Designing a minibinder against an Actinomycetota carbonic anhydrase

A leucine on a surface helix of the target, a carbonic anhydrase from Actinomycetota, sat at the centre of this site, with arginines nearby. The starting design, a 63-residue minibinder, covered it with its first and third helices. All structures and binding effects described here were inferred by computation, not observed in experiments.

Target sequence: MSKPTPTTPVTPSSAEHQTTRFDLSPRDRPGSGGIEAAIERNRAFAAAGGHQNAVVFPSLRLFVITCLDPRLDPAHFLGLKLSDAVVVRNVGGRVSPEVINDVAFIGQIAENVLPDGPLFEVAVIHHTQCGAGALADATFRRAYAQRIGADESELRDHAVLDPVATVTSDVLRLRSAPAIPARVTVSGHVYDVVTGLVQTILPAGIPSPGVEQPRPSLADSTP

Starting binder sequence: SEEEAARAFKRWLGKVMADIVKVMREYGQSQELIDWAKEEEKKVKNIQEFLALFAEIVARMRQ

A model of the two together, with the target as the first chain:
Amino acid sequence: MSKPTPTTPVTPSSAEHQTTRFDLSPRDRPGSGGIEAAIERNRAFAAAGGHQNAVVFPSLRLFVITCLDPRLDPAHFLGLKLSDAVVVRNVGGRVSPEVINDVAFIGQIAENVLPDGPLFEVAVIHHTQCGAGALADATFRRAYAQRIGADESELRDHAVLDPVATVTSDVLRLRSAPAIPARVTVSGHVYDVVTGLVQTILPAGIPSPGVEQPRPSLADSTP
Amino acid sequence: SEEEAARAFKRWLGKVMADIVKVMREYGQSQELIDWAKEEEKKVKNIQEFLALFAEIVARMRQ
Repeated sequence: MSKPTPTTPVTPSSAEHQTTRFDLSPRDRPGSGGIEAAIERNRAFAAAGGHQNAVVFPSLRLFVITCLDPRLDPAHFLGLKLSDAVVVRNVGGRVSPEVINDVAFIGQIAENVLPDGPLFEVAVIHHTQCGAGALADATFRRAYAQRIGADESELRDHAVLDPVATVTSDVLRLRSAPAIPARVTVSGHVYDVVTGLVQTILPAGIPSPGVEQPRPSLADSTP
Repeated sequence: SEEEAARAFKRWLGKVMADIVKVMREYGQSQELIDWAKEEEKKVKNIQEFLALFAEIVARMRQ
């Protein structure tokens, strides 16, 4: 009959830590995180054939416009695969004249490939806690306007303080733009950086009326 | 409460419509069309009525 003695082994198990000790301290490798690190990851992508079978025509017939915030990569929060969608990103995910031109360009290509029926959906996605909210601060906005030679009033409109309101106004810009084909649909959404969820504010609707042109038949594409 | 939900909806609607009017001005829409949209806003009580108004604004802006 023997009495057990309490023994407290508190040493954590870290076999990976013990077998190959690399000092990953940033002190010893300054500046190693730039584009060269990403290019090294690209070698594995290519070796695994990750680029093979990519296609030019977006598999989801989707054009995403969203913020350039690093937390908002559509490949991650929408689960997009390579070739699923066209993606445009800028400060605030805003619909500028240049973004309208990008949508119109893709629309023209799509018209040449798809003689009738819907072309694609544009999804505008703004987000909570957006850094473009800095443009609502007068001191920041004035300094930034001087830096880039911009009109301060246009920069004020660019701010994203209420993403529900801003995404709605940007959907209106796209739906009202004469350069965008009538067969393009537009939706508006808000991504909540706290919950990770996308909420639709303006669902994709019937394509907007365009200039007078022969209407395509929708009977062949209706389920 | 139902009264709190209605006030929250009208506050939301007011913010959204203010931005819509701003875009209408940006696209050079007449003051008459803008005034019409503001009068129609007063009649909107829920999201489905707002979506209908929004579609009508788009249609009139493209005329």

Each variant was made from, and compared with, the baseline, meaning the best design up to that point. All edits were to the binder.

1. D19V, V23L and E26N changed the binder's first helix, where Asp19 had rested on target Ala165, Val23 had packed against target Ser169, Leu172 and Arg173, and Glu26 had formed a salt bridge with that arginine. Predicted affinity decreased. The variant could not be placed reliably on the target, so the lost charge pair and crowding at position 23 were only possible explanations.

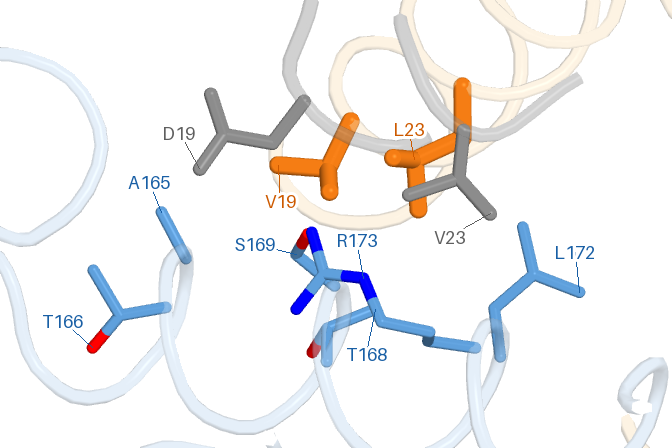
V23L and D19V near target Ala165, Ser169, Leu172 and Arg173, with old side chains gray, new ones orange and target residues blue. Here and below, any dashes link polar atoms that lie close in one sampled model; a bond that most other predictions lack is treated as absent in the text.

2. D19N, E26D and F50Q altered the binder's contacts with target Ala165 and Arg173, along with third-helix Phe50, which had grazed target Thr168 and Leu202. The result was a predicted loss, with no dependable binding arrangement. Aspartate kept the charge at position 26 but may have been too short, though either other edit could have been responsible.

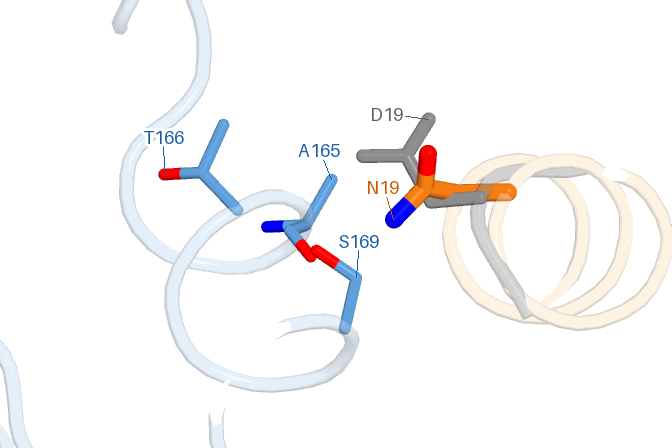
D19N, overlaid on the earlier pose, beside target Ala165, Thr166 and Ser169.

3. V16I, E26G and Y27L came together. Binder Val16 had touched target Thr168, and Glu26 had paired with target Arg173. Binder Tyr27 had lain against Arg173 and Ser176, hydrogen bonding to the arginine's backbone. Affinity was predicted to decrease, and the new contacts were uncertain. Neither glycine nor leucine can supply those polar side-chain interactions, which may have mattered.

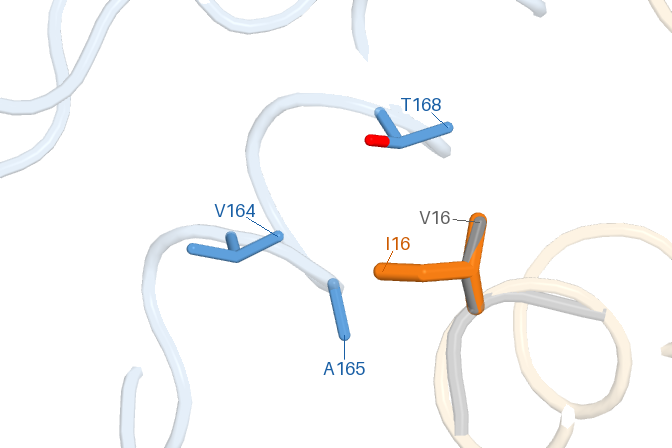
V16I, overlaid on the earlier pose, beside target Val164, Ala165 and Thr168.

4. E26M alone replaced the binder glutamate that sat near two target charges, the attractive Arg173 and the repulsive Asp157. This gave a predicted loss. No trustworthy pose emerged, but the single edit suggested that the salt bridge was worth more than relief from the repulsion.

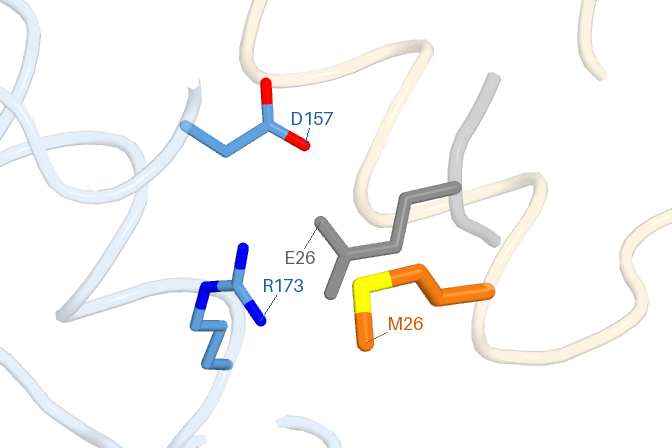
E26M with target Asp157 and Arg173.

5. V16H and E26Y, at the contacts with target Thr168 and Arg173, accompanied F54K. Binder Phe54, on the third helix, had nestled among target Val171, Leu172, Arg175 and Leu202. Predicted affinity decreased, leaving the binder's placement unclear. Lysine plausibly suited neither the hydrophobic patch nor its arginine, although its effect was not isolated.

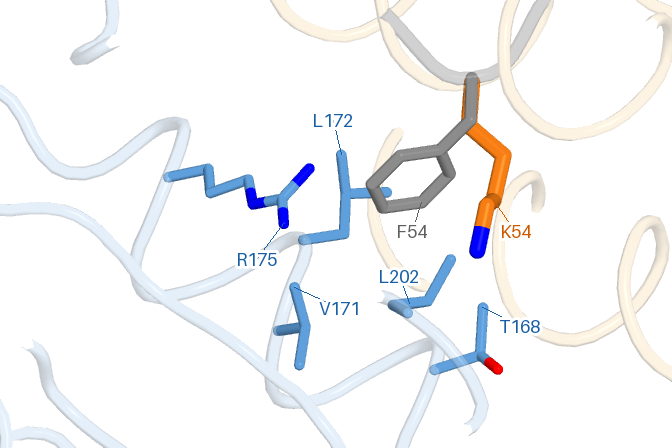
F54K, overlaid on the earlier pose, among target Val171, Leu172, Arg175 and Leu202.

6. Y27H and R62N replaced binder side chains that hydrogen bonded to the target backbone, Tyr27 at Arg173 and Arg62 at Arg175 and Ala177. A predicted loss followed. The complex was too uncertain to read, but the shorter replacements may have been unable to reach the backbone.

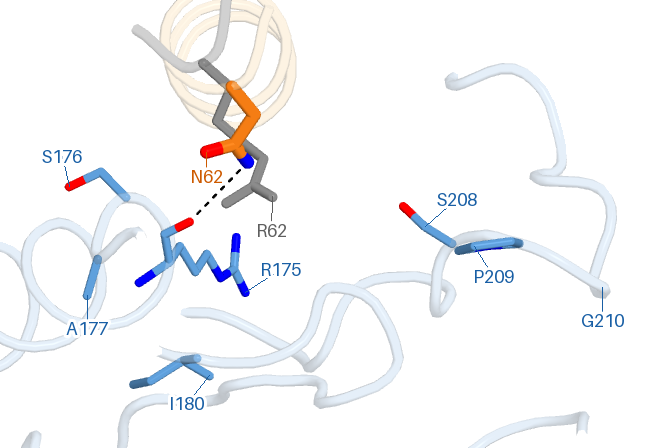
R62N near target Arg175, Ser176 and Ala177.

7. K22H and R62L changed binder Lys22, which had formed a salt bridge from the first helix to target Asp157, and Arg62, the backbone-binding residue at the end of the third. Computed affinity decreased, with no convincing pose. A mostly neutral histidine and a nonpolar leucine probably could not maintain those interactions.

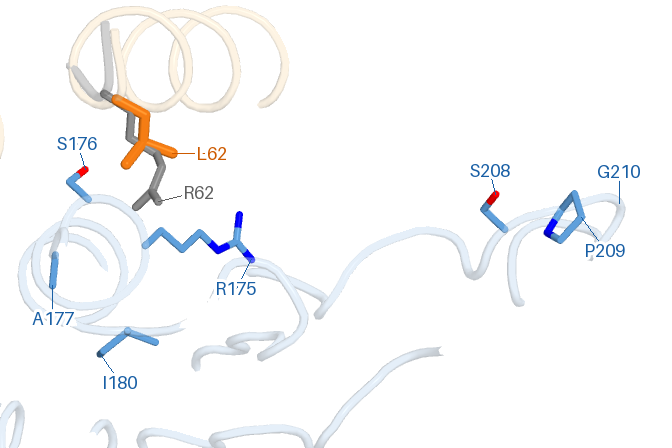
R62L near target Arg175, Ser176 and Ala177.

8. Y27L and F54R exchanged the binder's aromatic rings beside target Arg173 and on the patch around target Leu172. The pair produced a predicted loss. New contacts could not be assigned, though losing ring packing and bringing a positive charge toward target Arg175 were both plausible costs.

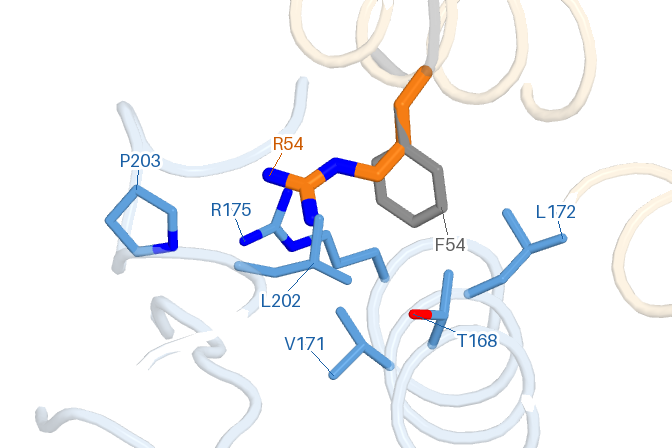
F54R, overlaid on the earlier pose, among target Val171, Leu172, Arg175 and Leu202.

9. G14A, F54L and V58L involved binder Gly14, which had no steady target contact, Phe54 on the hydrophobic patch, and Val58, which leaned on target Arg175. Predicted affinity decreased, and the docking was unreliable. All the replacements were nonpolar, hinting that shape mattered as well as hydrophobicity.

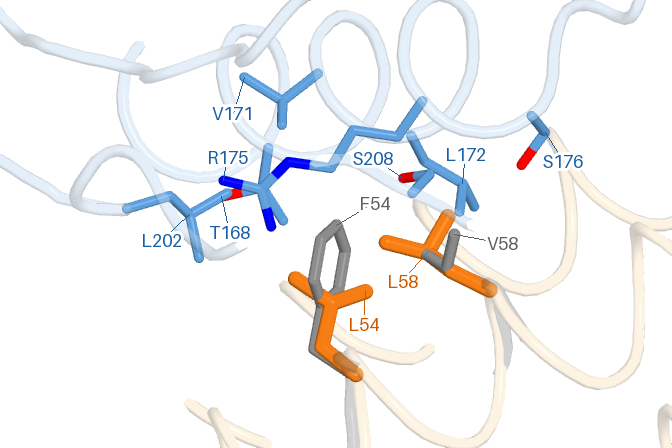
F54L and V58L, overlaid on the earlier pose, near target Leu172, Arg175 and Leu202.

10. D19V, E26L and F50K replaced the binder acids facing target Ala165 and Arg173, plus the ring that brushed target Thr168 and Leu202. The outcome was a predicted loss without a settled pose. The missing Glu26 salt bridge could have contributed, as in variant 4.

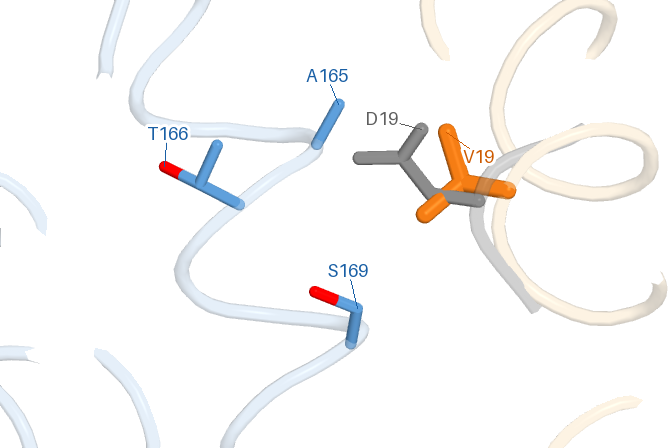
D19V, overlaid on the earlier pose, beside target Ala165, Thr166 and Ser169.

11. K15R and A55D edited binder Lys15, a first-helix partner of target Asp162, and third-helix Ala55, which had no consistent target contact. Predicted affinity increased, and both edits entered the baseline. Arg15 kept the salt bridge to Asp162, while Asp55 made a new one with target Arg175. That added pair was a plausible reason, but the edits were not tested separately.

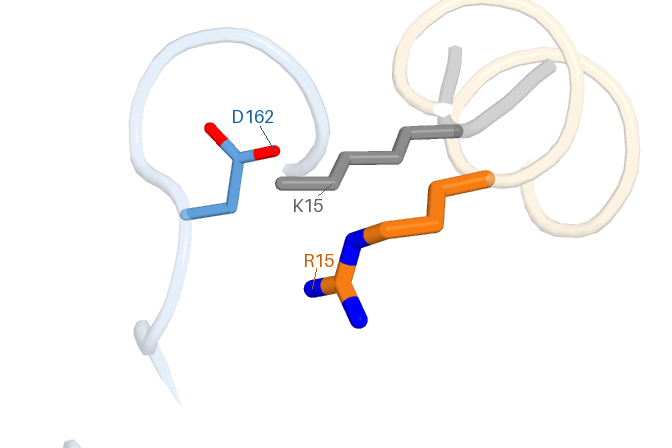
K15R with target Asp162.

12. D55N, I57V and V58I fell on the binder's third helix, where Asp55 had paired with target Arg175, Val58 had packed against it, and Ile57 had lightly touched target Leu172. Together they brought a predicted loss, and the interface was poorly defined. Neutralizing the acid or enlarging Val58 may have disturbed the fit around Arg175.

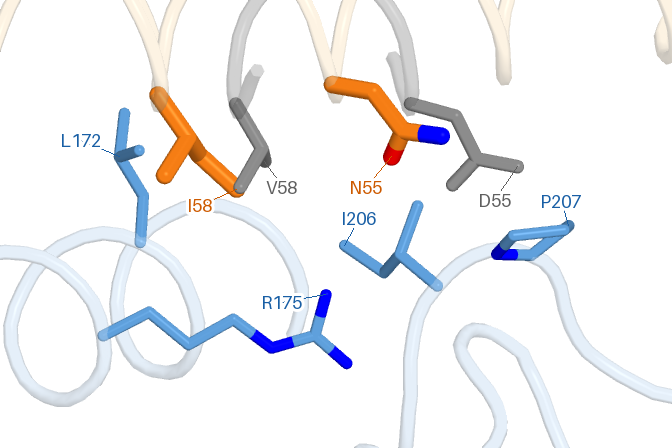
V58I and D55N near target Leu172 and Arg175.

13. V58M changed only the binder valine lying against target Arg175. Predicted affinity decreased sharply. There was no reliable pose to explain why, but the leucine and isoleucine variants had also fared worse, consistent with limited room at this position.

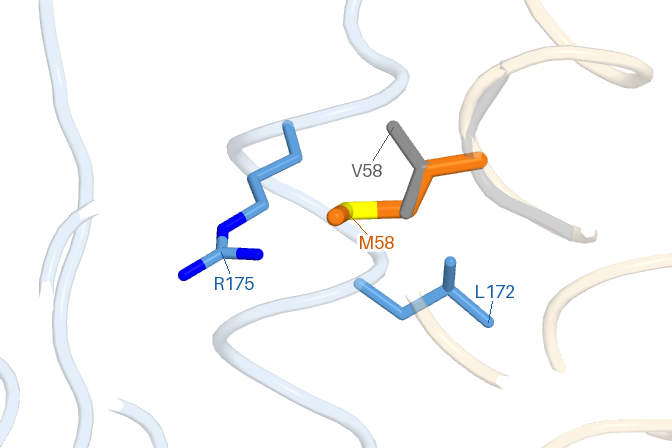
V58M, overlaid on the earlier pose, beside target Leu172 and Arg175.

14. W12R replaced a tryptophan on the binder's first helix that had rested on target Val164. The predicted gain was large, and this became the baseline. Arg12 still touched Val164, formed salt bridges with target Asp162 and Asp220, and packed against target Leu218 while hydrogen bonding to its backbone. Binder Phe9 also gained contact with Leu218, and binder Ile47 with target Pro216 and Leu218. Arginine's long stem and charged tip apparently suited these mixed acidic and nonpolar loops.

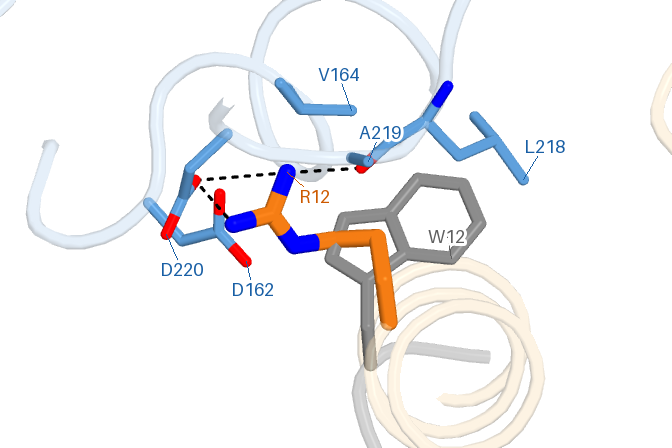
W12R among target Asp162, Val164, Leu218 and Asp220.

15. D19E and E26R altered binder Asp19, against target Ala165, and Glu26, the partner of target Arg173. A large predicted loss resulted. Glu19 still touched Ala165, but Arg26 put a positive charge near Arg173, and binder Arg12 lost its hydrogen bond to the target Leu218 backbone. Turning attraction into repulsion seemed the likeliest cause.

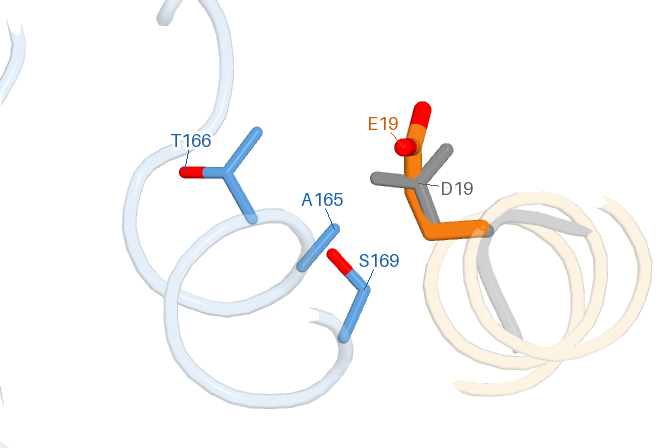
D19E beside target Ala165, Thr166 and Ser169.

16. L51V and F54D changed binder Leu51, now against target Pro216, and Phe54, which covered target Thr168, Val171, Leu172, Arg175 and Leu202. Modelled affinity decreased steeply, and no credible placement remained. A small, charged aspartate probably made a poor substitute for the ring, though shortening Leu51 may also have hurt.

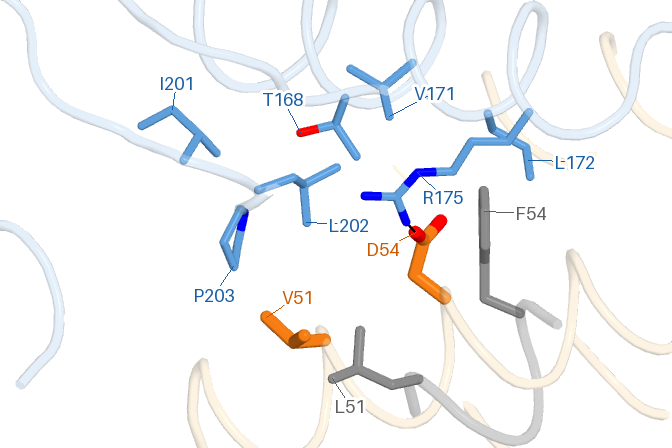
F54D and L51V near target Val171, Leu172, Arg175, Leu202 and Pro203.

17. A8R, D19E and I47T involved binder Ala8, which had no steady target partner, Asp19 on target Ala165, and third-helix Ile47 on target Pro216 and Leu218. Predicted affinity increased, so all three edits joined the baseline. Arg8 made no lasting contact, and Glu19 stayed on Ala165. Thr47 lay against target Ser217 and hydrogen bonded to the Leu218 backbone. A small polar residue may have suited that loop, although no edit could take sole credit. The presence of D19E here also pointed toward E26R as the problem in variant 15.

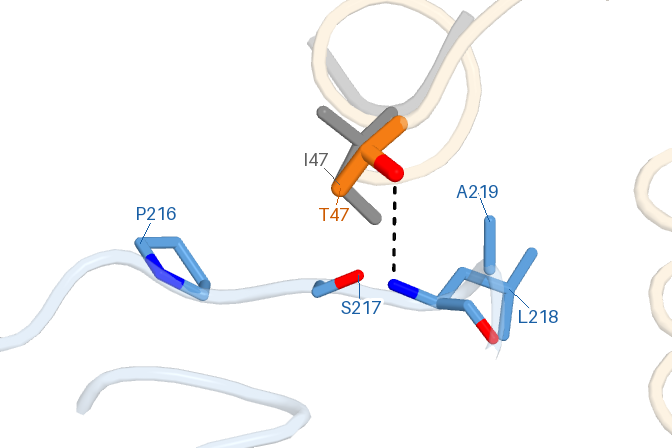
I47T beside target Pro216, Ser217, Leu218 and Ala219.

18. R12E and F50Y changed binder Arg12, which in this baseline paired with target Asp162 and touched Val164 and Leu218, and binder Phe50, now against target Thr168 and Leu218. The predicted loss was large. The binder shifted, Glu12 had no steady target contact, and Tyr50 only skimmed target Thr168 and Leu202. Repulsion from Asp162 was a reasonable explanation, with the added tyrosine hydroxyl another possible cost.

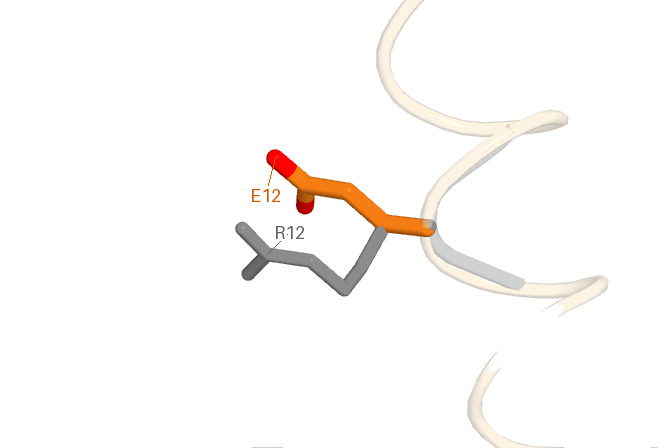
R12E, with the old binder overlaid on the new pose and no target residue near enough to draw.

The best design was variant 17, carrying A8R, W12R, K15R, D19E, I47T and A55D. It showed a large predicted gain over the start and had a confidently modelled interface.

Final binder sequence: SEEEAARRFKRRLGRVMAEIVKVMREYGQSQELIDWAKEEEKKVKNTQEFLALFDEIVARMRQ

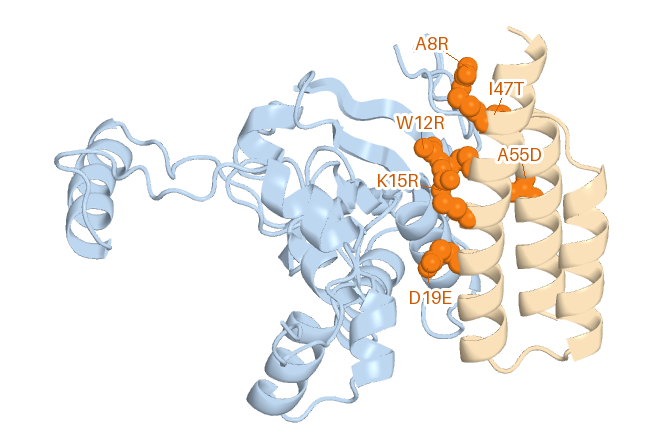
The whole final complex, with the target pale blue, the binder pale orange and side chains that differ from the start as orange spheres.

The predictions favored a nonpolar centre surrounded by matched charges. Binder Val16, Ile20, Val23, Phe54 and Met61 covered the target helix around Thr168 and Leu172, with an aromatic ring apparently preferred at position 54 and a compact valine at 58. Around them, the favored design placed positive side chains at 12 and 15 for target Asp162 and at 22 for target Asp157, and acids at 26 and 55 for target Arg173 and Arg175. Binder Tyr27, Thr47 and Arg62 supplied hydrogen bonds to the target backbone, while Phe9, Phe50 and Leu51 packed against the target loop containing Pro216 and Leu218.

The predictions disfavored removing or reversing the charge at binder position 26, an acid at 12, a charged residue at 54 and extra bulk at 58. The preferences for Arg12, Glu26 and Val58 had support from single edits, while the others rested on combined edits or modelled contacts and were less certain.